Nanobody variants against a Flavobacteriaceae DUF4178 domain-containing protein

The target was a DUF4178 domain-containing protein from Flavobacteriaceae: MNQKDVISILGKPDRKYLEEDTDDNELVLEWKSLMLRLTFYRDENNRFGYLRTRNKNFSFESKAIINQPIEIVKKEVFKNAEYWEIDEYNFMRVYFNEENWIALNCEYDLVLEIEMGVPFRNDSDYNWPK

Starting nanobody, numbered sequentially rather than by an antibody scheme: EVQLVESGGGLVQPGGSLTLSCAASGFWYHEHWDAWYRQAPGKKRELVAGIDDDGYAWYDDSVKGRFTISRDNAKNSVYLQMNSLRAEDTAVYYCARHPGHISMHNSDVWGQGTLVTVSS

The two are predicted to dock like this:
């Protein structure tokens, strides 16, 4: 899946830029109204790298993630992800599964944001927000 | 390298207001979040508020509704507006910049702190 495929689905992004500190390797597309950011790797033939979203209408395998309890998301959406690294900042916690490249950013026990990348390369597993 | 400099601390009466500023200089990867921490005497440093590179903000329950974190990307600055101040808000306030999870090659950056005293 490349930039043209995504733009045909979601429309034009509100912002498009190259990430300076990656030697211009990361191309970022943002849809602010959808609270969605996609990153593409230019040195890998502009392949989709990862997504970042806070949109409640985003789902993975037809299951909601945003504003859900962290334990429900880990147990029911990402049940194959067994090990989670936890970075704690008092009321903020980041749960990261390195094997599957999933980051769940939580305020207290609610998931506010997800980042997902490699190995989740199957576009049919995502339900893009509208 | 990134440097953070806080300003705006001082003495204020209970119920008063104060604005803290944090100016960042130097280069940083795009993905990051900025935070205000505080440390009262004899206590651990604790997170007060955070804001990410998209402007989304989080607050400790003890300050929610009274404090507002904000960012001005043009000035590379982060602010903490503190209203309805209480004696228990007395602390040294620190600005920090944390790498986003994907930007794993940066370290946390901390300012030197600015003292806020809330006293009659």
């Amino acid at each position: 899946m490349n930039q043209k495929d995504v733009i045909s689905i979601l429309g034009k992004p509100d912002r498009k830029y190259l990430e300076e500190d990656t030697d211009d390797n990361e191309l970022v597309l943002e849809w602010k109204s959808l609270m969605l950011r996609l990153t593409f790797y230019r040195d890998e033939n502009n392949r989709f790298g990862y997504l970042r979203t806070r949109n409640k209408n985003f789902s993975f395998e037809s299951k909601a993630i945003i504003n859900q309890p962290i334990e429900i998301v880990k147990k029911e959406v990402f049940k194959n992800a067994e090990y989670w690294e936890i970075d704690e900042y008092n009321f903020m916690r980041v749960y990261f599964n390195e094997e599957n490249w999933i980051a769940l950013n939580c305020e207290y026990d609610l998931v506010l944001e997800i980042e997902m990348g490699v190995p989740f390369r199957n576009d049919s597993d995502y339900n893009w927000p509208k | 390298e990134v440097q953070l400099v806080e300003s705006g601390g001082g003495l204020v009466q209970p119920g008063g207001s104060l604005t803290l500023s944090c100016a960042a200089s130097g280069f940083w990867y795009h993905e990051h979040w900025d935070a205000w921490y505080r440390q009262a005497p004899g206590k651990k440093r604790e997170l007060v508020a955070g804001i990410d590179d998209d402007g989304y903000a989080w607050y400790d329950d003890s300050v929610k509704g009274r404090f507002t974190i904000s960012r001005d990307n043009a000035k590379n600055s982060v602010y903490l507006q503190m209203n309805s101040l209480r004696a228990e808000d007395t602390a040294v306030y620190y600005c920090a910049r944390h790498p986003g999870h994907i930007s794993m090659h940066n370290s946390d950056v901390w300012g030197q702190g600015t003292l806020v005293t809330v006293s009659s």

All structures and binding outcomes here were computed, and none came from an experiment.

Trial 1 combined W33Y in CDR1 with I102L in CDR3 and was predicted to weaken binding. Trp33 had rested against the target's Tyr89, and Ile102 against its Tyr50 and Trp101. The variant could not be placed reliably, and neither swap could be singled out. The starting design remained the incumbent.

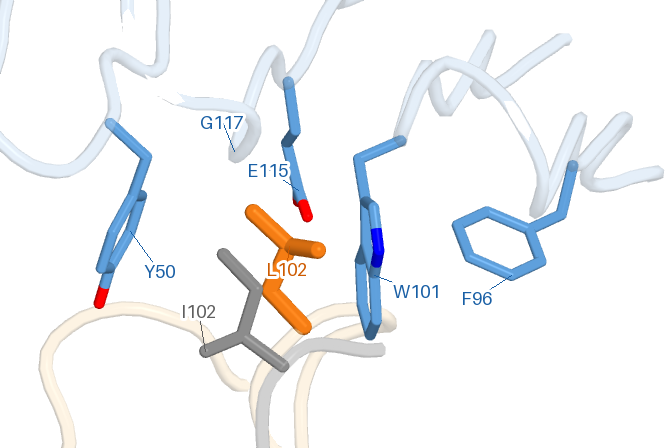
I102L, with the old side chain in gray, the new one in orange, and target residues including Tyr50 and Trp101 in blue. Each close-up shows one of several predicted models, with close polar atoms joined by dashes; the text counts only contacts that most of the models share.

In trial 2, W28K in CDR1 was predicted to stabilize the complex. Trp28 had only grazed target Asp21, whereas Lys28 lay against it, although the binder's His30 lost a backbone hydrogen bond to that aspartate. A flexible, positive side chain plausibly suited this acidic stretch. The swap was kept.

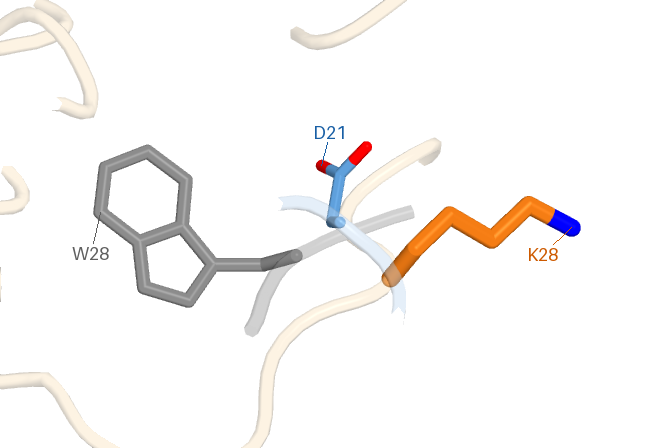
W28K beside target Asp21, with the old binder laid onto the new pose.

Trial 3 paired D52E in CDR2 with H105R in CDR3, and predicted binding was stronger. Position 52 moved its salt bridge from target Arg54 to Arg52, coming near the like-charged Glu113. His105 had lacked a steady partner, but Arg105 formed a salt bridge with target Glu85 and leaned on Phe96. Elsewhere, the binder's Gly100 gained a backbone hydrogen bond to target Arg52, while its Lys64 lost a salt bridge to Glu107. Either swap could have supplied the gain, and both were carried forward.

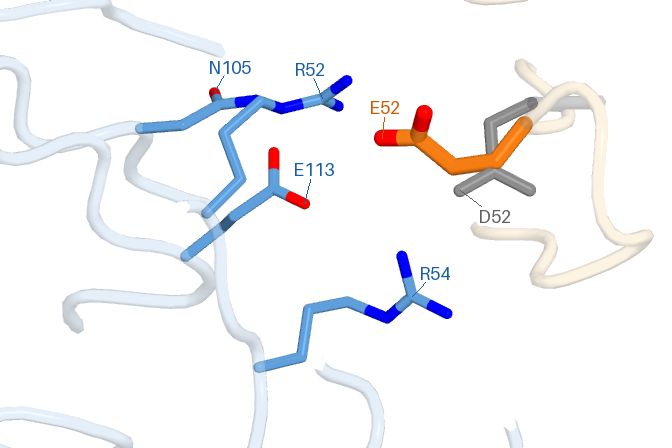
D52E among target Arg52, Arg54, Asn105 and Glu113.

Y29F, in trial 4, left predicted binding about the same. Without its hydroxyl, this CDR1 ring contacted target Glu19 instead of Asp21, suggesting that the hydroxyl contributed little. The incumbent kept Tyr29.

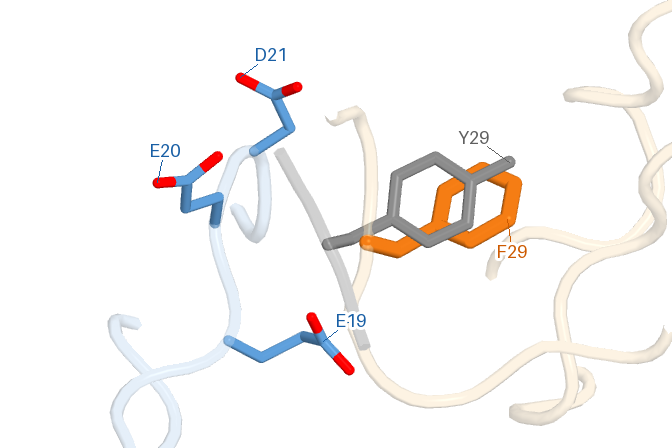
Y29F near target Glu19, Glu20 and Asp21.

Trial 5 made the CDR2 swap D54S, which the calculation neither favored nor disfavored. Serine gave up a salt bridge to target Arg54 but removed a negative charge beside Glu30, and the binder's Glu52 picked up Arg54. These effects may have cancelled. The swap was not kept.

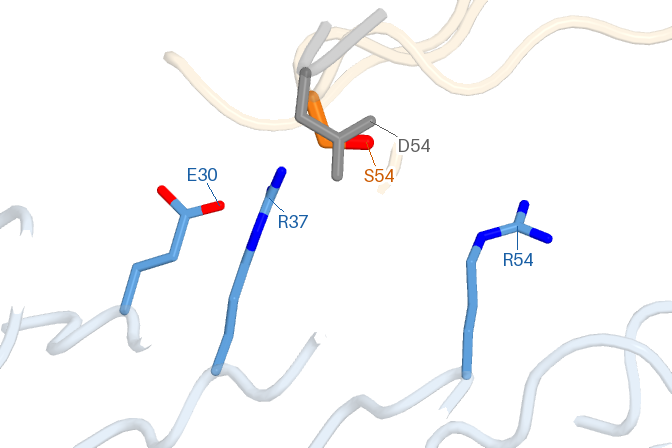
D54S with target Glu30, Arg37 and Arg54.

In trial 6, G100E and R105S in CDR3 were predicted to destabilize the complex greatly. Gly100 had made a backbone hydrogen bond to target Arg52, and Arg105 had engaged target Glu85 and Phe96. Crowding at position 100 or loss of the long, positive arginine could have been responsible, but no dependable structure emerged. Both swaps were dropped.

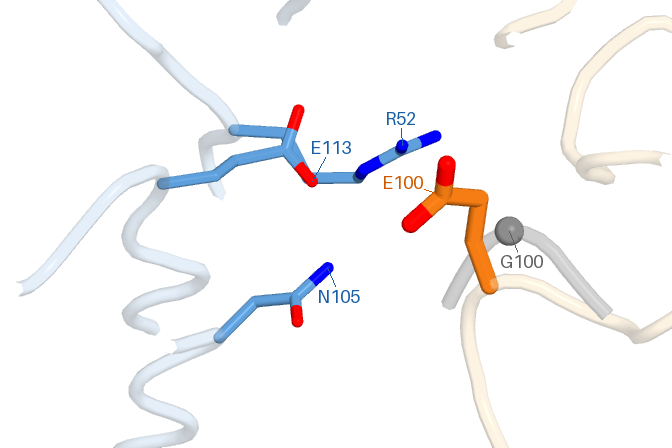
G100E near target Arg52, Asn105 and Glu113, with the variant laid onto the earlier design's pose.

Trial 7 shortened a CDR1 acid with E31D, and predicted binding was essentially unchanged. Asp31 lost the hydrogen bond to target Tyr17, but kept the salt bridge to Arg52 and added another to Arg37. Either acid seemed to suit these arginines, and Glu31 stayed.

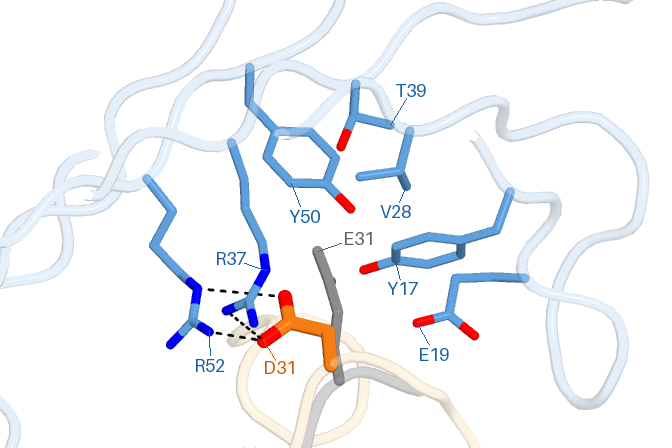
E31D among target residues including Tyr17, Arg37 and Arg52.

The trial 8 variant, carrying Y29M and D54S, was predicted to bind more weakly. Neither new side chain held a steady contact, where Tyr29 had met target Asp21 and Asp54 had paired with target Arg54. The binder's His30 also lost hydrogen bonds to target Arg15 and Glu19. Since D54S alone had been neutral, methionine or the combination was the likely cause. The incumbent stood.

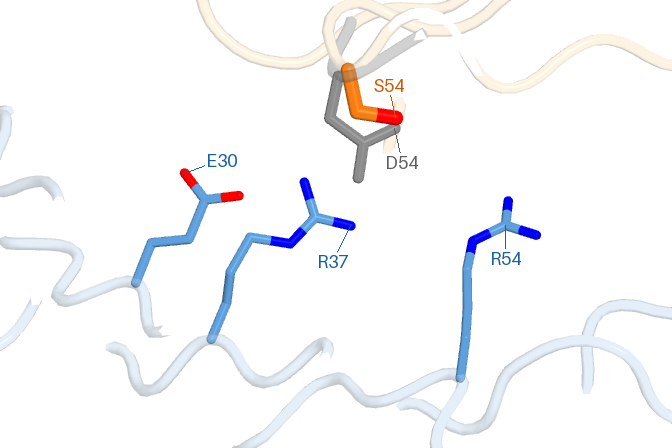
D54S beside target Glu30, Arg37 and Arg54.

Y56M in CDR2, in trial 9, made no appreciable difference to predicted binding. Methionine still lay along target Arg54 but no longer reached Leu112, so the aromatic ring appeared dispensable. Tyr56 was retained.

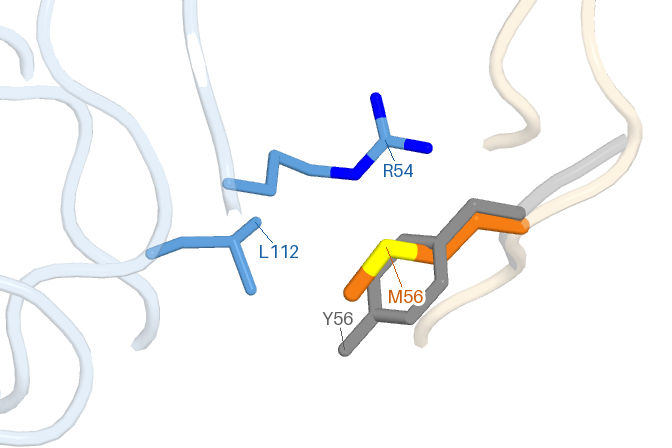
Y56M with target Arg54 and Leu112.

Trial 10 introduced Y29G, which was favored by the calculation. Tyrosine had rested on target Asp21, while glycine only brushed Glu19 and Asp21. The contacts did not explain the gain, though a freer backbone may have helped CDR1 settle. This variant became the incumbent.

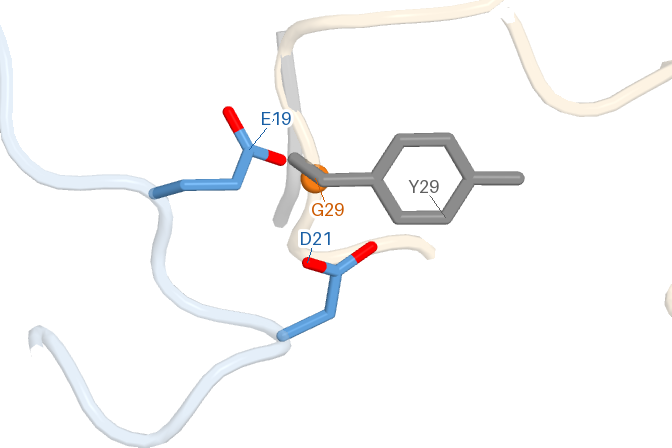
Y29G near target Glu19 and Asp21.

With W33Q in trial 11, predicted binding was far weaker. Glutamine found no lasting contact to replace that of tryptophan with target Tyr89, and the nanobody shifted. Its framework Leu47 lost contacts with target Asn90 and Met92, and its Glu52 parted from target Arg52. The broad indole ring probably helped seat the binder, and it stayed.

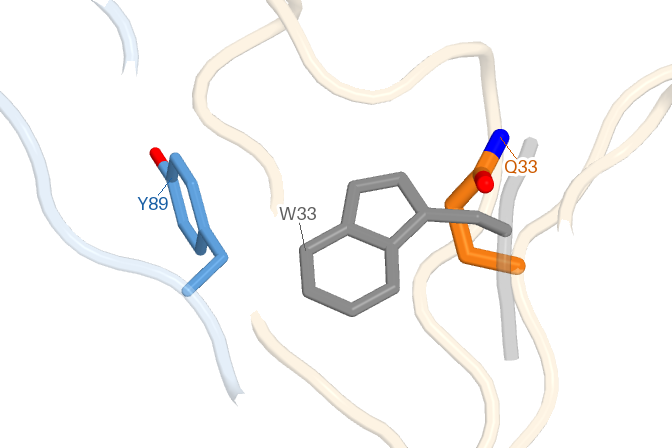
W33Q beside target Tyr89.

Trial 12 joined G29H with I102Y and was predicted to destabilize the complex. His29 scarcely reached target Glu19 and Glu20. Compared with isoleucine, Tyr102 kept contact with target Phe96 and Ala103, left Trp101, met Val94 and hydrogen-bonded to Asp87. The binder's Glu31 lost its hydrogen bond to target Tyr17. The cost could not be assigned to one swap, and neither was kept.

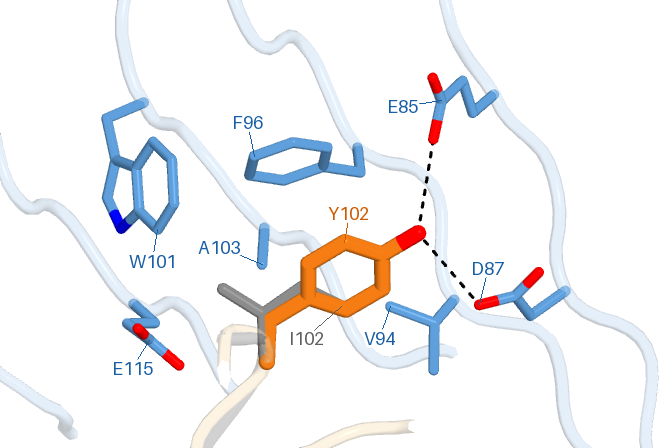
I102Y among target residues including Asp87, Val94, Phe96 and Trp101.

D54Q was disfavored by the calculation in trial 13. In this incumbent, Asp54 formed salt bridges with target Arg37 and Arg54. The longer, neutral glutamine exchanged them for a hydrogen bond to Glu30, apparently a poor trade, and was not adopted.

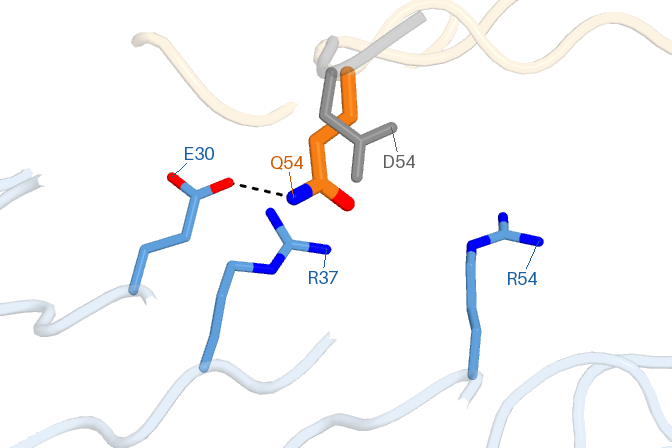
D54Q with target Glu30, Arg37 and Arg54.

In trial 14, E31V was predicted to weaken binding. Valine contacted target Glu19 but could not reproduce glutamate's hydrogen bond to Tyr17 or its salt bridges to Arg37 and Arg52. Given that aspartate had been tolerated, the negative charge seemed to matter. Glu31 remained.

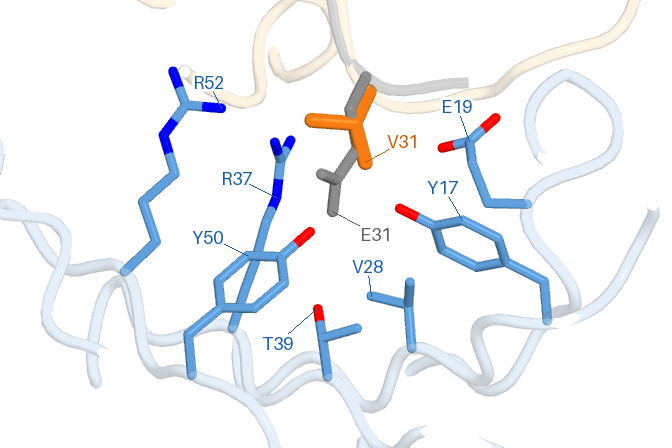
E31V among target residues including Tyr17, Glu19, Arg37 and Arg52.

Trial 15 tested D54Y, and the variant was predicted to bind more weakly. Tyrosine lay against target Arg37 and Arg54 and hydrogen-bonded to Glu113, but the aspartate's salt bridges were gone, as was the one from binder Glu52 to target Arg52. Because serine had been tolerated earlier, added bulk may have mattered as well as lost charge. Asp54 stayed.

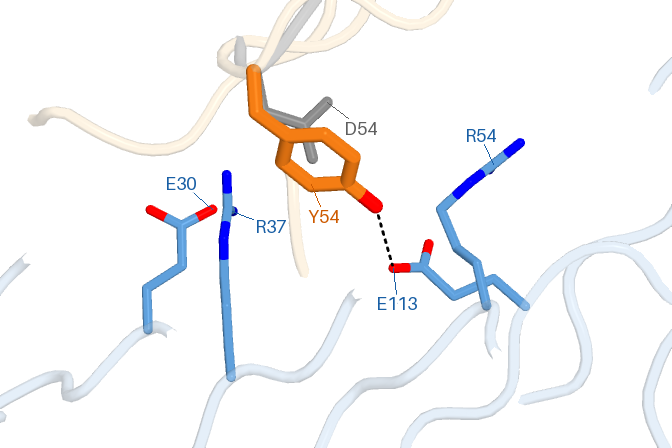
D54Y with target Glu30, Arg37, Arg54 and Glu113.

H30S and Y56F together, in trial 16, left predicted binding roughly level. Ser30 preserved the contact with target Tyr17 and the backbone hydrogen bond to Glu19, losing histidine's additional bond to that glutamate. Phe56 touched target Arg54 and Leu112 just as tyrosine had. Neither swap was carried forward.

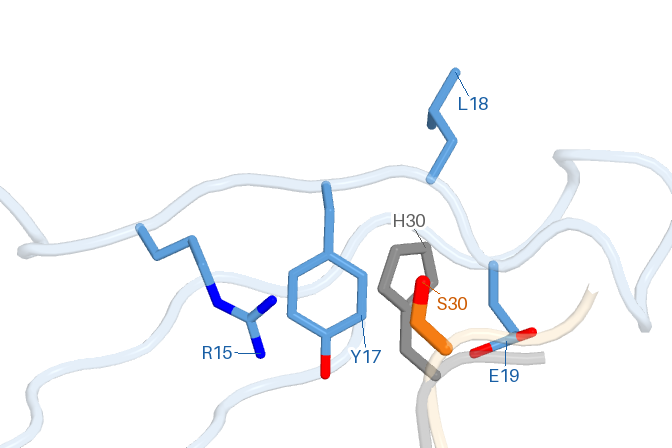
H30S near target Arg15, Tyr17, Leu18 and Glu19.

Trial 17 combined K28N and G29N, a pair disfavored by the calculation. Asn28 largely lost lysine's contact with target Glu20, while Asn29 gained backbone hydrogen bonding to Glu20 and contact with Tyr17. The binder's Glu31 lost its salt bridge to target Arg37. Losing positive charge or glycine's flexibility may have outweighed the new contacts, and the incumbent stood.

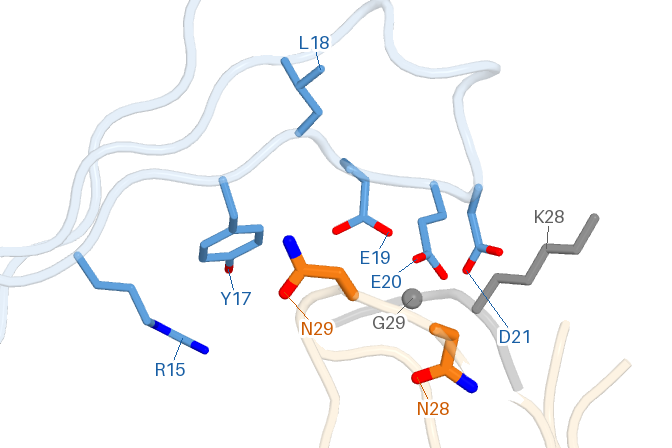
G29N and K28N beside target residues including Tyr17, Glu20 and Asp21.

In trial 18, H98K in CDR3 was predicted to strengthen binding. Histidine had rested on target Tyr89, which lysine hardly reached. The binder's His30 gained a hydrogen bond to the backbone of target Leu18, but its Trp33 lost contact with Tyr89. These changes offered no clear explanation, although extra positive charge may have suited the acidic target. The swap was kept.

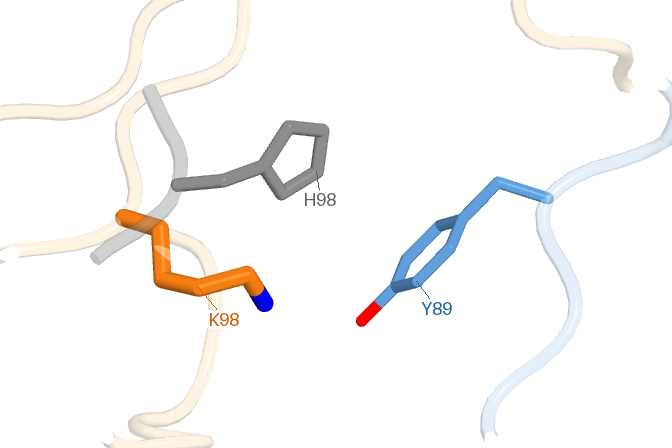
H98K beside target Tyr89.

The best design carried W28K, Y29G, D52E, H98K and H105R, and was predicted to bind far more tightly than the start: EVQLVESGGGLVQPGGSLTLSCAASGFKGHEHWDAWYRQAPGKKRELVAGIEDDGYAWYDDSVKGRFTISRDNAKNSVYLQMNSLRAEDTAVYYCARKPGHISMRNSDVWGQGTLVTVSS

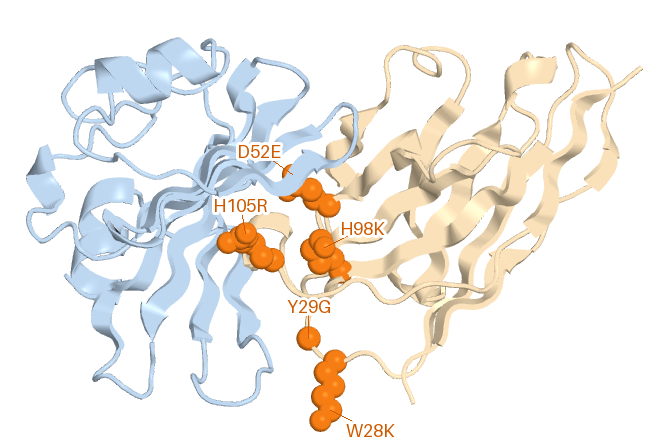
The final complex, with the target in pale blue, the binder in pale orange, and side chains that differ from the start as orange spheres.

The predictions favored acids at binder positions 31 and 52 to 54, facing the target's cluster of Arg37, Arg52 and Arg54. Beside them, the binder's large hydrophobic Trp33, Leu47, Trp58 and Ile102 covered the target surface around Tyr89, Phe91 and Met92. Binder His101 and Ser103 hydrogen-bonded to target Glu115, and framework Asp60, Asp61 and Lys64 engaged its Glu107 and Tyr108. These polar partners, like positions 47, 53 and 58, were never varied.

The calculation also favored lysine at binder positions 28 and 98, glycine at 29 and, in combination with Glu52, an Arg105 reaching target Glu85 and Asp87. Positions 30 and 56 tolerated the swaps tried. The changes to avoid, by these predictions, were replacing Trp33 with a smaller polar residue, removing the acid at 31, and putting a larger neutral side chain at 54.